# Substitutions in a nanobody against a Corchorus proteinase inhibitor

The target is proteinase inhibitor I13 (potato inhibitor I) from Corchorus, possibly a single domain of it.

Target sequence: MSSYQDGGKSSCQETVVEKEETVKENRDFDDGKKRSWPELKGENVEIAKATILKERPDVYVVVLPEGAPWTMDYRSNRVRLAVNEKDQVVNVPVIG

Starting nanobody: EVQLVESGGGLVQAGGSLRLSCVASGISLKGRQMAWYRQPPGNERDWVATIDEKAIVYADSVKGRFTVSRDNAKNTLYLQMNSLEPEDTATYYCWDPRRKIWGQGTLVTVSS

The predicted pose of the binder on its target:
């Protein structure tokens, strides 16, 4: 997901325009499926990734070091994990 | 443009083995999250497995029988299928969730 903008680019941002969905996605869209994993905060990153992918195989997971800047875009099938030096997830994983 | 092309499907007897390939062009598979799905005749696509840089996750129905691997030099994703059962009959697809791109599919038929 991590979005594209035609000709537009900020630091760390990813742009996506190659495919159009038949339904426009927005931050409030709810497909009725799990979108947040508060139980995985503090969990080992590999366990967290495996849990997310088994529960929502349609998403992709981006792992970033704790403190790394995140793009401000929205992706309906992305889950970002911030991970400390002990390989622990420090955020509540959420679709976006 | 990005393309994913599966191959290696065919007819195999129950208990047999088959290896599928997914060759990518226009993107590098190195470290990239990719998935295998399958679509049984007359049914929806079912997730089979996902590989990312460090981990592979399998659907329960194939765990222990199927193995995903990748060859970065050939930009190819593999699905090794062992102990095949008639229920594994399906068209198999590789999937790039980031770009939302499917391959064309390769048919696997497992005869009893």
């Amino acid at each position: 997901m991590s979005s594209y903008q035609d000709g537009g680019k900020s630091s760390c941002q990813e742009t996506v325009v190659e495919k159009e969905e038949t339904v426009k996605e927005n931050r409030d869209f709810d497909d009725g499926k799990k979108r947040s994993w508060p139980e995985l905060k503090g969990e080992n990153v590999e366990i967290a990734k495996a849990t997310i992918l088994k529960e929502r195989p349609d998403v992709y997971v981006v792992v970033l070091p704790e403190g790394a800047p995140w793009t401000m875009d929205y992706r309906s099938n992305r889950v970002r994990l911030a991970v400390n030096e002990k390989d622990q997830v420090v955020n509540v994983p959420v679709i976006g | 443009e990005v393309q994913l092309v599966e191959s290696g499907g065919g007819l195999v007897q129950a208990g047999g083995s088959l290896r599928l390939s997914c060759v990518a062009s226009g993107i590098s598979l190195k470290g990239r999250q990719m998935a295998w799905y399958r679509q049984p005749p007359g049914n929806e696509r079912d997730w089979v497995a996902t590989i990312d840089e460090k981990a592979i996750v399998y659907a329960d129905s194939v765990k222990g029988r199927f193995t995903v691997s990748r060859d970065n030099a050939k930009n190819t994703l593999y699905l090794q299928m062992n102990s095949l059962e008639p229920e594994d009959t399906a068209t198999y697809y590789c999937w790039d969730p980031r770009r939302k791109i499917w391959g064309q599919g390769t048919l696997v038929t497992v005869s009893s």

The target's site spans a helical face (E46, K49, A50, L53, K54), a strand (Y60, V61) and loops (P57 to V59, R75 to N77). Every substitution is in the binder, and both chains are numbered sequentially, without an antibody scheme. All structures and changes in binding here are predicted, not measured. The parent is the best design at the time of each trial.

## Trial 1

Binder R98, in CDR3, lies against target Y60 and forms a salt bridge with E14. Should I expect R98T to leave binding intact, or change it?

Result: Predicted binding changes greatly for the worse. No reliable pose emerges; threonine may be too short to cover the target's Y60 ring.

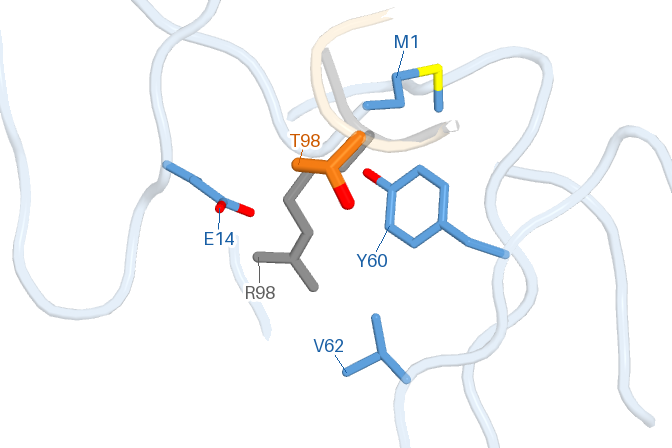
R98T on the parent's pose near target E14 and Y60, with the old side chain gray, the new one orange and target residues blue. These views use one predicted model apiece and draw its polar contacts as dashes; only those that persist from model to model count as bonds in the text.

## Trial 2

Binder M34, in CDR1, has no lasting target contact, while K100, in CDR3, pairs with target E25. Does the M34I, K100R variant show enhanced affinity?

Result: Yes, predicted affinity is greatly enhanced, and this becomes the parent. Binder R100 keeps the salt bridge and hydrogen-bonds to target N77, despite the like charge of target R75 nearby. Binder Q33 also reaches target L53. Arginine's broader hydrogen-bonding group may help, though I34, still without steady contact, could contribute indirectly.

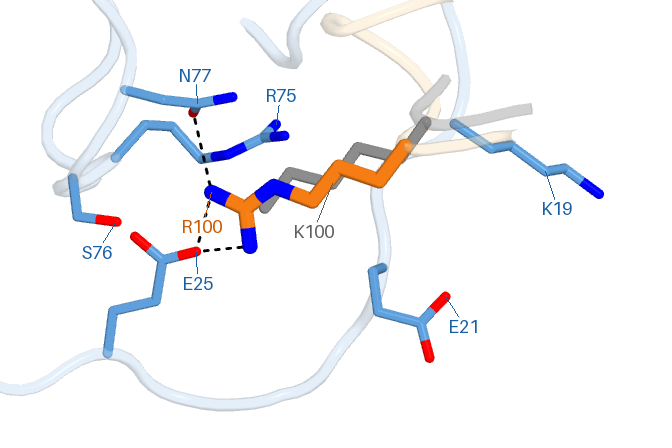
K100R near target E25, R75 and N77.

## Trial 3

Binder Q33, in CDR1, touches target L53 and Y60 and hydrogen-bonds to the backbone of V59 and V61. Binder D52, in CDR2, pairs with target K49. Do Q33F and D52W reduce affinity?

Result: Yes, computed affinity falls sharply, and the pose is uncertain. Phenylalanine cannot make glutamine's hydrogen bonds, and either bulky ring might crowd the interface.

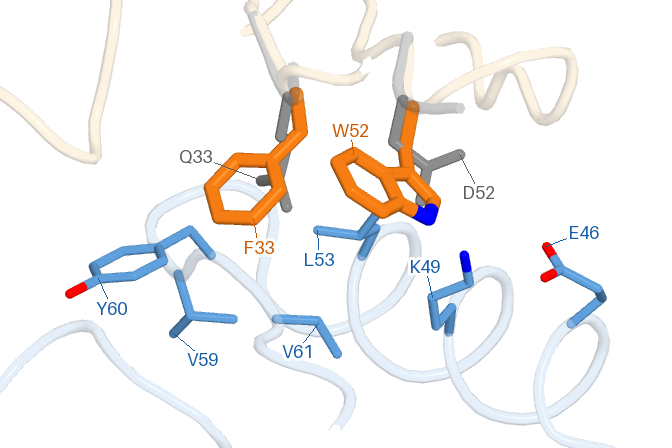
Q33F and D52W on the parent's pose near target K49, V59 and V61.

## Trial 4

Binder R100 bonds with target E25 and N77. Should the R100H variant bind worse than the parent?

Result: Yes, it is predicted to bind far worse, with no dependable pose. Histidine, shorter and mostly neutral, probably cannot serve both partners.

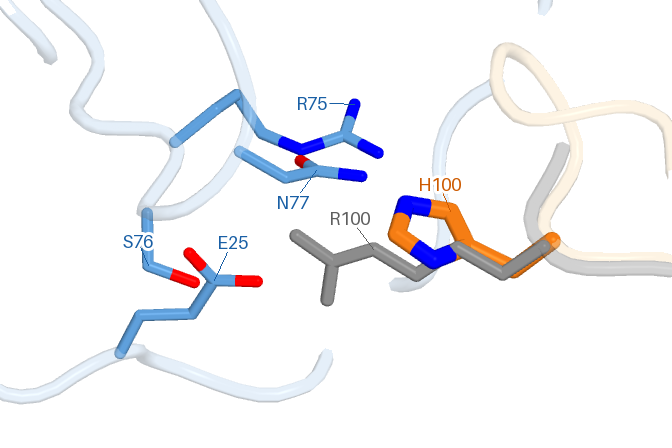
R100H on the parent's pose near target E25 and N77.

## Trial 5

Binder Q33 hydrogen-bonds to the target backbone at V59 and V61. Does Q33L make a better, worse or equivalent binder?

Result: A far worse binder is predicted, and its placement is unclear. Leucine is similar in size but nonpolar, which suggests that the amide's hydrogen bonds matter.

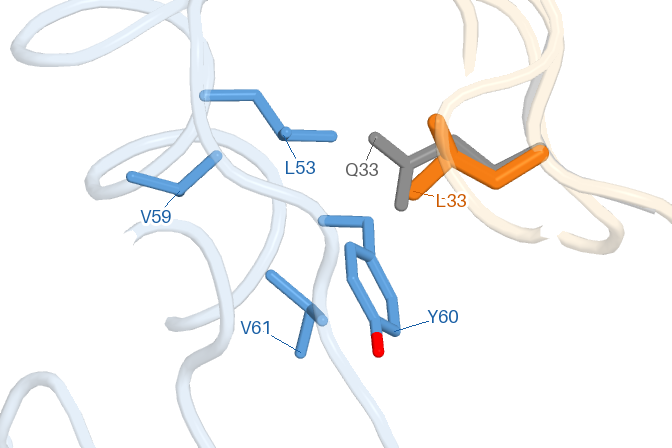
Q33L on the parent's pose near target V59, Y60 and V61.

## Trial 6

Binder R98 now rests on target Y60 and shares a backbone hydrogen bond with R75. Should I expect R98S to change binding?

Result: Yes, predicted binding is much worse, with no convincing pose. Like threonine, serine probably lacks the reach to lie along the aromatic ring.

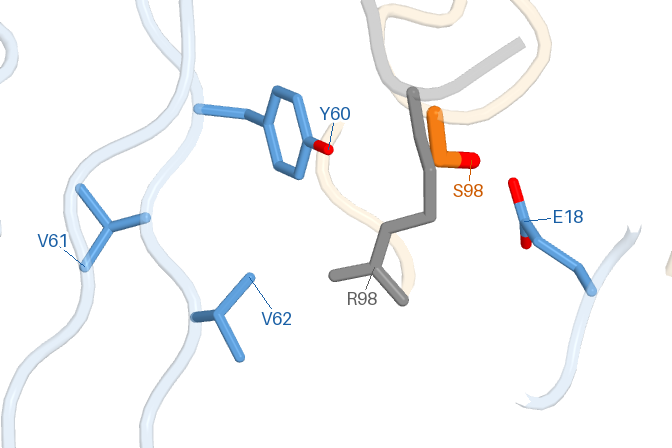
R98S on the parent's pose near target E18 and Y60.

## Trial 7

Binder R32, in CDR1, pairs with target E18. Binder P97, in CDR3, touches target Y60 and makes a backbone hydrogen bond with N77. Do R32V and P97T enhance affinity?

Result: No, modelled affinity is greatly diminished. Binder T97 keeps proline's contacts and adds target V59, but V32 disengages, the pose shifts, and the backbone bond with target R75 disappears. Losing either charge or proline's rigidity could be responsible.

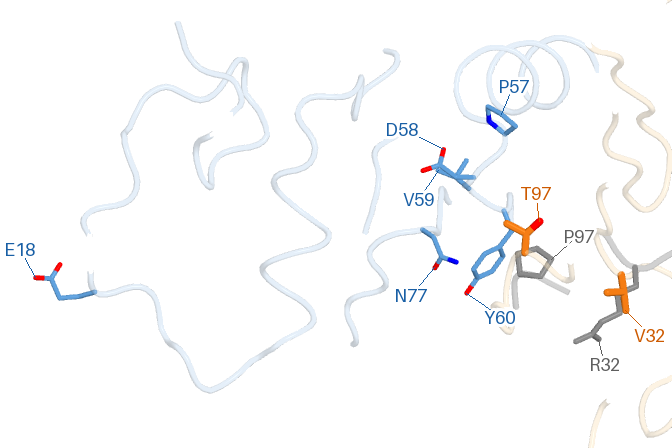
R32V and P97T near target E18, V59, Y60 and N77.

## Trial 8

Binder R100 links target E25 and N77. Does R100P reduce affinity?

Result: Yes, predicted affinity drops steeply. Proline makes no stable contact, and binder R98 loses its backbone bond with target R75. Besides removing arginine's interactions, proline may distort the loop.

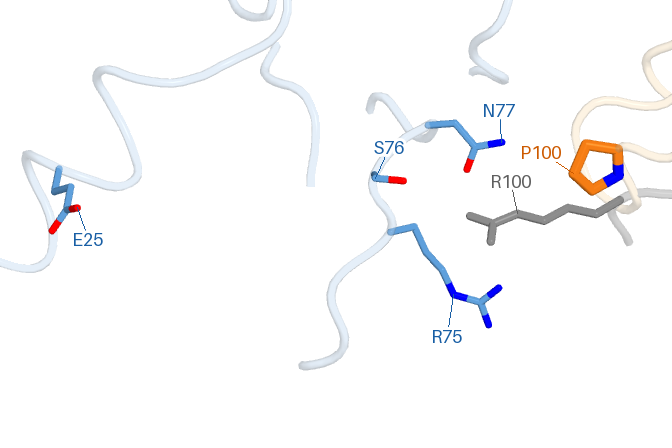
R100P near target E25, R75 and N77.

## Trial 9

Binder V57, in CDR2, sits against target A50, L53 and K54, while binder R100 engages target E25 and N77. Should V57L with R100L bind worse than the parent?

Result: Yes, far worse binding is expected, and the pose is unresolved. Losing arginine's polar bonds could suffice, judging by earlier trials, so the effect of V57L is unknown.

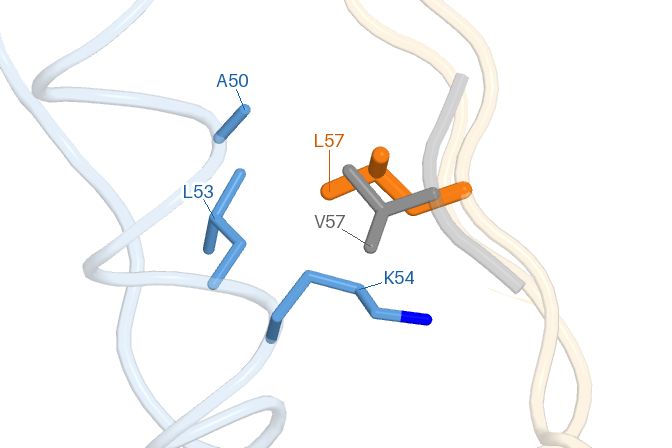
V57L near target A50, L53 and K54.

## Trial 10

Binder D52 forms a salt bridge with target K49 but sits near the target's acidic E46. Is the D52L variant better, worse or equivalent?

Result: It is a far better binder in the prediction and becomes the parent. Leucine nestles against target K49, L53 and V61. Binder T50, A55 and R98 gain contacts with target L53, K49 and E20 respectively, while binder Q33 leaves target L53 and binder V57 leaves target K54. Nonpolar packing and relief from repulsion seem to outweigh the salt bridge.

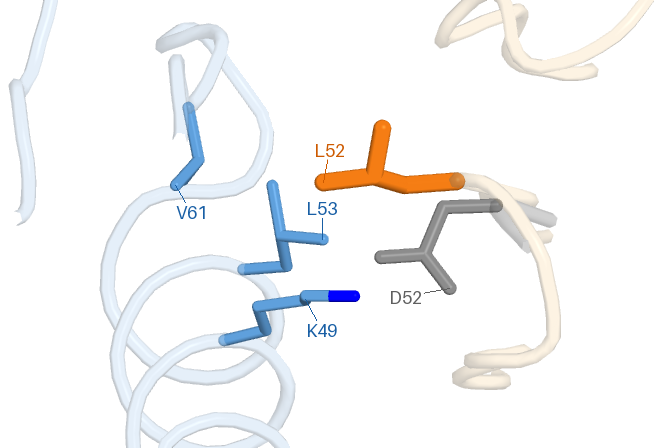
D52L near target K49, L53 and V61.

## Trial 11

Binder E53, in CDR2, pairs with target K49 near E46, and binder P97 contacts target Y60 and N77. Should I expect E53S with P97S to leave binding intact?

Result: No, computed binding is far worse. The binder adopts a different pose, with S53 hydrogen-bonding to target D87 and S97 touching target P65. Either substitution may remove support for the original arrangement.

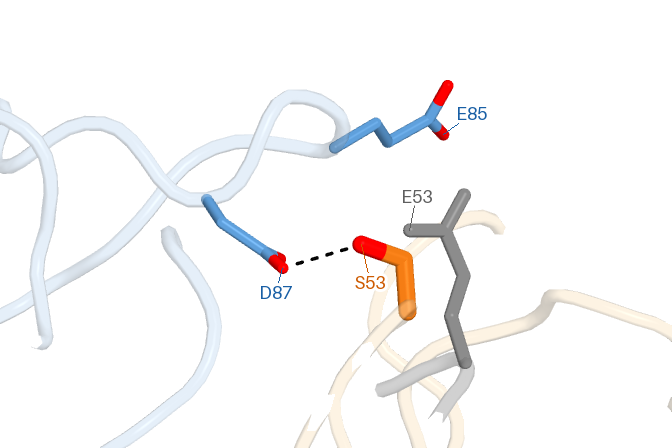
E53S near target E85 and D87, with the parent overlaid on the new pose.

## Trial 12

Binder R98 touches target E20 and Y60 and has a backbone bond with R75. Does R98K enhance affinity?

Result: No, predicted affinity is comparable, and the parent stays. Lysine keeps the target Y60 and R75 contacts but not E20, suggesting that another long side chain can serve here.

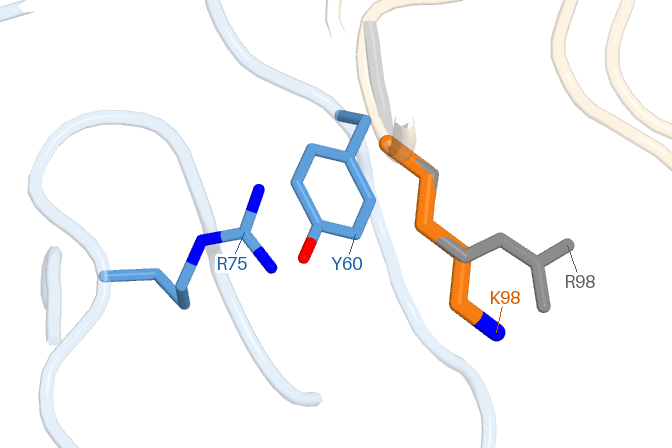
R98K near target Y60 and R75, with the parent overlaid on the new pose.

## Trial 13

Binder V57 meets target A50 and L53, and binder R98 lies against target E20 and Y60. Do V57L and R98D reduce affinity?

Result: Yes, modelled affinity falls greatly, leaving no trustworthy pose. Aspartate is short and may be repelled by target E20, although V57L could also contribute.

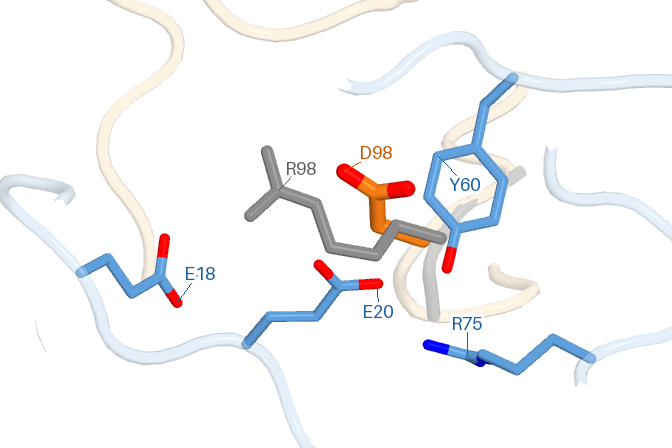
R98D on the parent's pose near target E20, Y60 and R75.

## Trial 14

The binder's own K54, in CDR2, touches target E46. Should the K54N variant bind worse than the parent?

Result: Yes, it is predicted to bind worse. Asparagine holds no steady contact, and binder L52, A55 and V57 part from target V61, K49 and L53 respectively. Target K54 now touches binder V57 but also nears the like charge of binder K63. The original lysine may steady CDR2 beside the acidic end of the helical face.

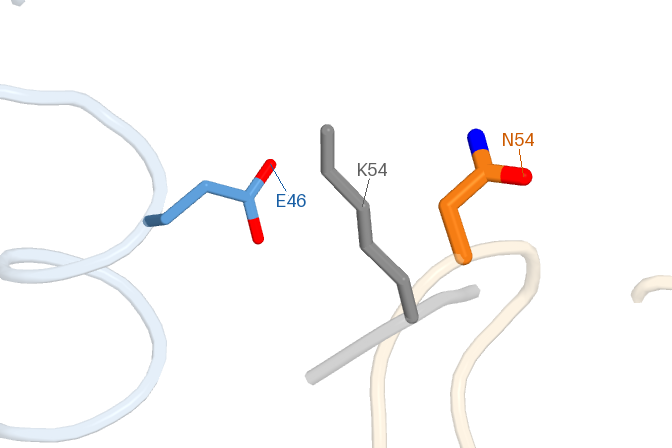
K54N near target E46.

## Trial 15

Binder K54 contacts target E46, and binder R98 contacts target E20, Y60 and R75. Do K54S and R98Q make a better, worse or equivalent binder?

Result: A far worse binder is predicted. Glutamine retains target Y60 and R75, but serine only grazes target E46 and K49, and the pose shifts. The same CDR2 contacts vanish as with K54N, which casts suspicion on K54S without isolating it.

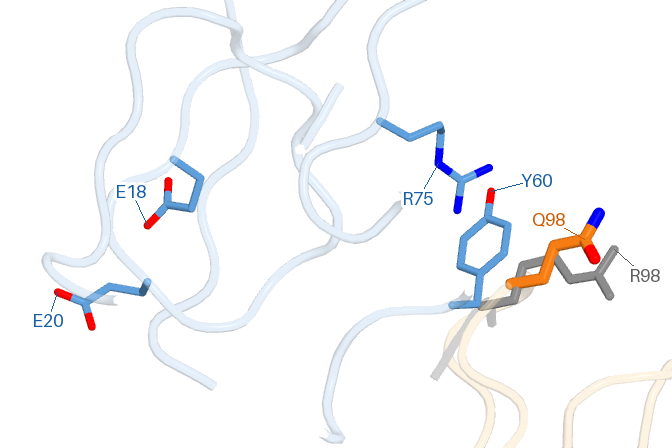
R98Q near target E20, Y60 and R75.

## Trial 16

Binder V57 rests on target A50 and L53, while binder R99, in CDR3, pairs with target E18. Should I expect V57Y with R99N to change binding?

Result: Yes, predicted binding is much worse. Tyrosine keeps valine's partners, but asparagine loses contact and the pose shifts, separating binder T50, L52 and K54 from target L53, V61 and E46. Added bulk, the lost salt bridge or both may be the cause.

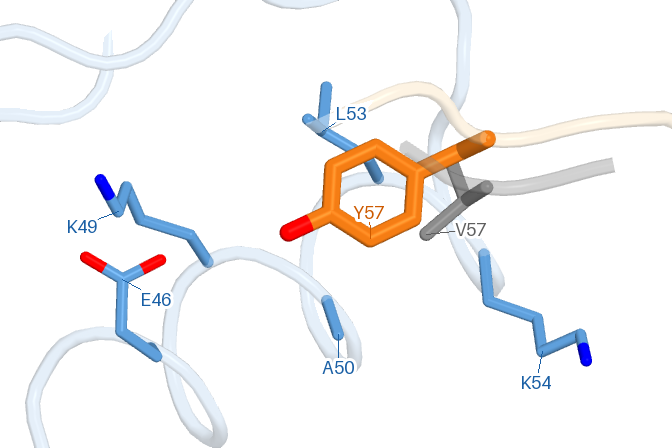
V57Y near target A50, L53 and K54.

## Trial 17

In the binder's CDR2, A55 touches target K49 and Y58 brushes target K54. Do A55K and Y58D enhance affinity?

Result: No, computed affinity is diminished. Binder D58 gains a backbone hydrogen bond with target K54, but binder K55 finds no stable partner. Binder T50 and L52 lose packing, while Q33 and V57 gain some. Repulsion between the new lysine and target K49 is one possible explanation.

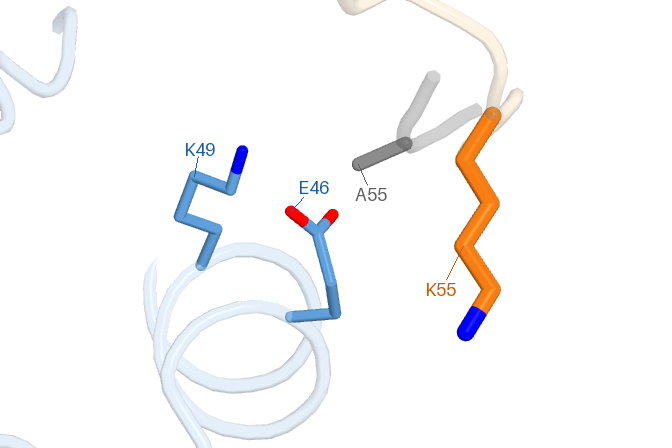
A55K near target E46 and K49.

## Trial 18

Binder R32 pairs with target E18, and binder P97 contacts target Y60 and N77. Do R32Y and P97R reduce affinity?

Result: Yes, predicted affinity decreases sharply, with no settled pose. As in trial 7, a charge and a rigid loop residue go together, so their effects cannot be separated.

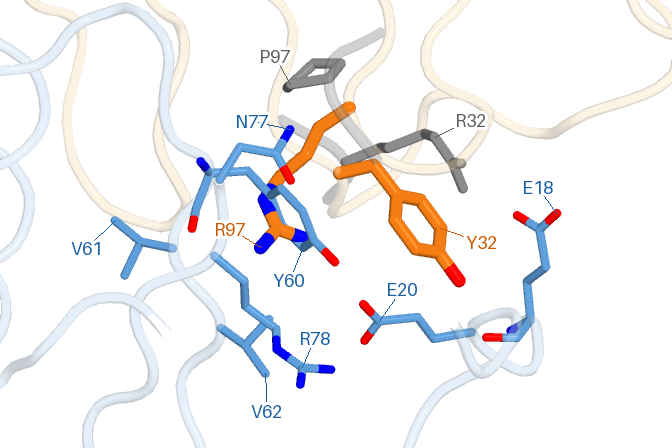
R32Y and P97R on the parent's pose near target E18, Y60 and N77.

## Trial 19

Binder A55 touches target K49, and binder R98 contacts target E20, Y60 and R75. Should A55V with R98Q bind worse than the parent?

Result: No, it is predicted to bind better, and both substitutions are kept. Valine spans target E46, K49 and A50, glutamine preserves the target Y60 and R75 contacts, and binder Q33 regains target L53. Fuller packing on the helix plausibly helps, though neither substitution is tested alone.

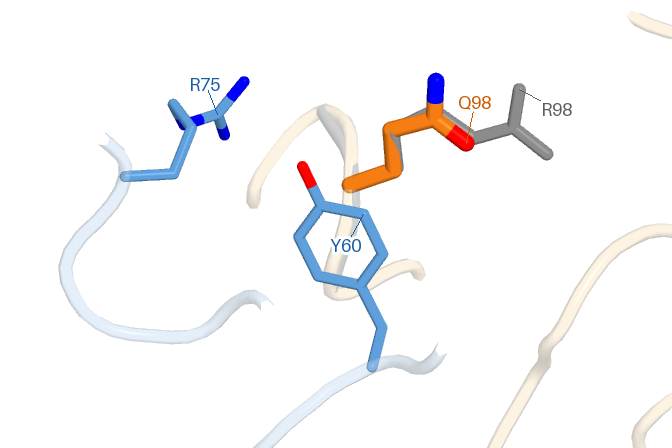
R98Q near target Y60 and R75, with the parent overlaid on the new pose.

## What does this target want from a binder?

The best design overall carries M34I, D52L, A55V, R98Q and K100R. It is predicted to bind far better than the start, with a confidently modelled interface.

Final sequence: EVQLVESGGGLVQAGGSLRLSCVASGISLKGRQIAWYRQPPGNERDWVATILEKVIVYADSVKGRFTVSRDNAKNTLYLQMNSLEPEDTATYYCWDPQRRIWGQGTLVTVSS

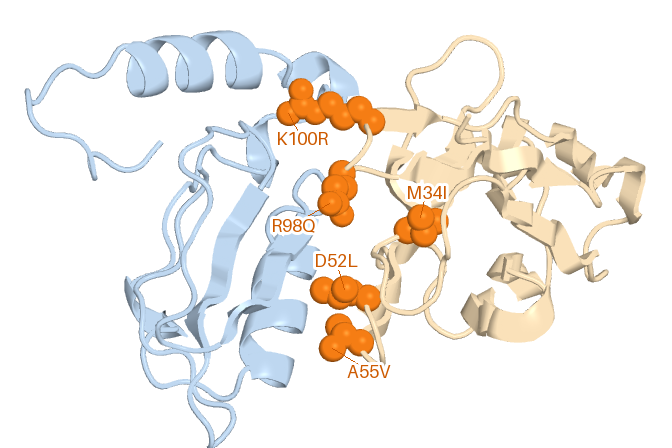
The final complex, with the target pale blue, the binder pale orange and side chains that differ from the start as orange spheres.

Against the target's helix, the predictions favor modest nonpolar side chains: binder L52, V55 and V57 together cover target E46, K49, A50 and L53. In the framework, binder W47 touches target P57 and binder D60 pairs with target K54.

Along the strand and loops, they favor binder Q33 for hydrogen bonds to the target backbone, and a long side chain at binder position 98 to lie on target Y60 beside binder P97. Positive charge at 98 appears optional. At binder position 100 they favor arginine, which finally hydrogen-bonds to target S76 and N77.

In the binder, the predictions argue against nonpolar residues at 33, short ones at 98, aspartate at 52, and replacing K54 or R100. Substitutions at R32, E53, V57, Y58, P97 and R99, and lysine at 55, appear only in unfavorable pairs, so the case against each is weaker.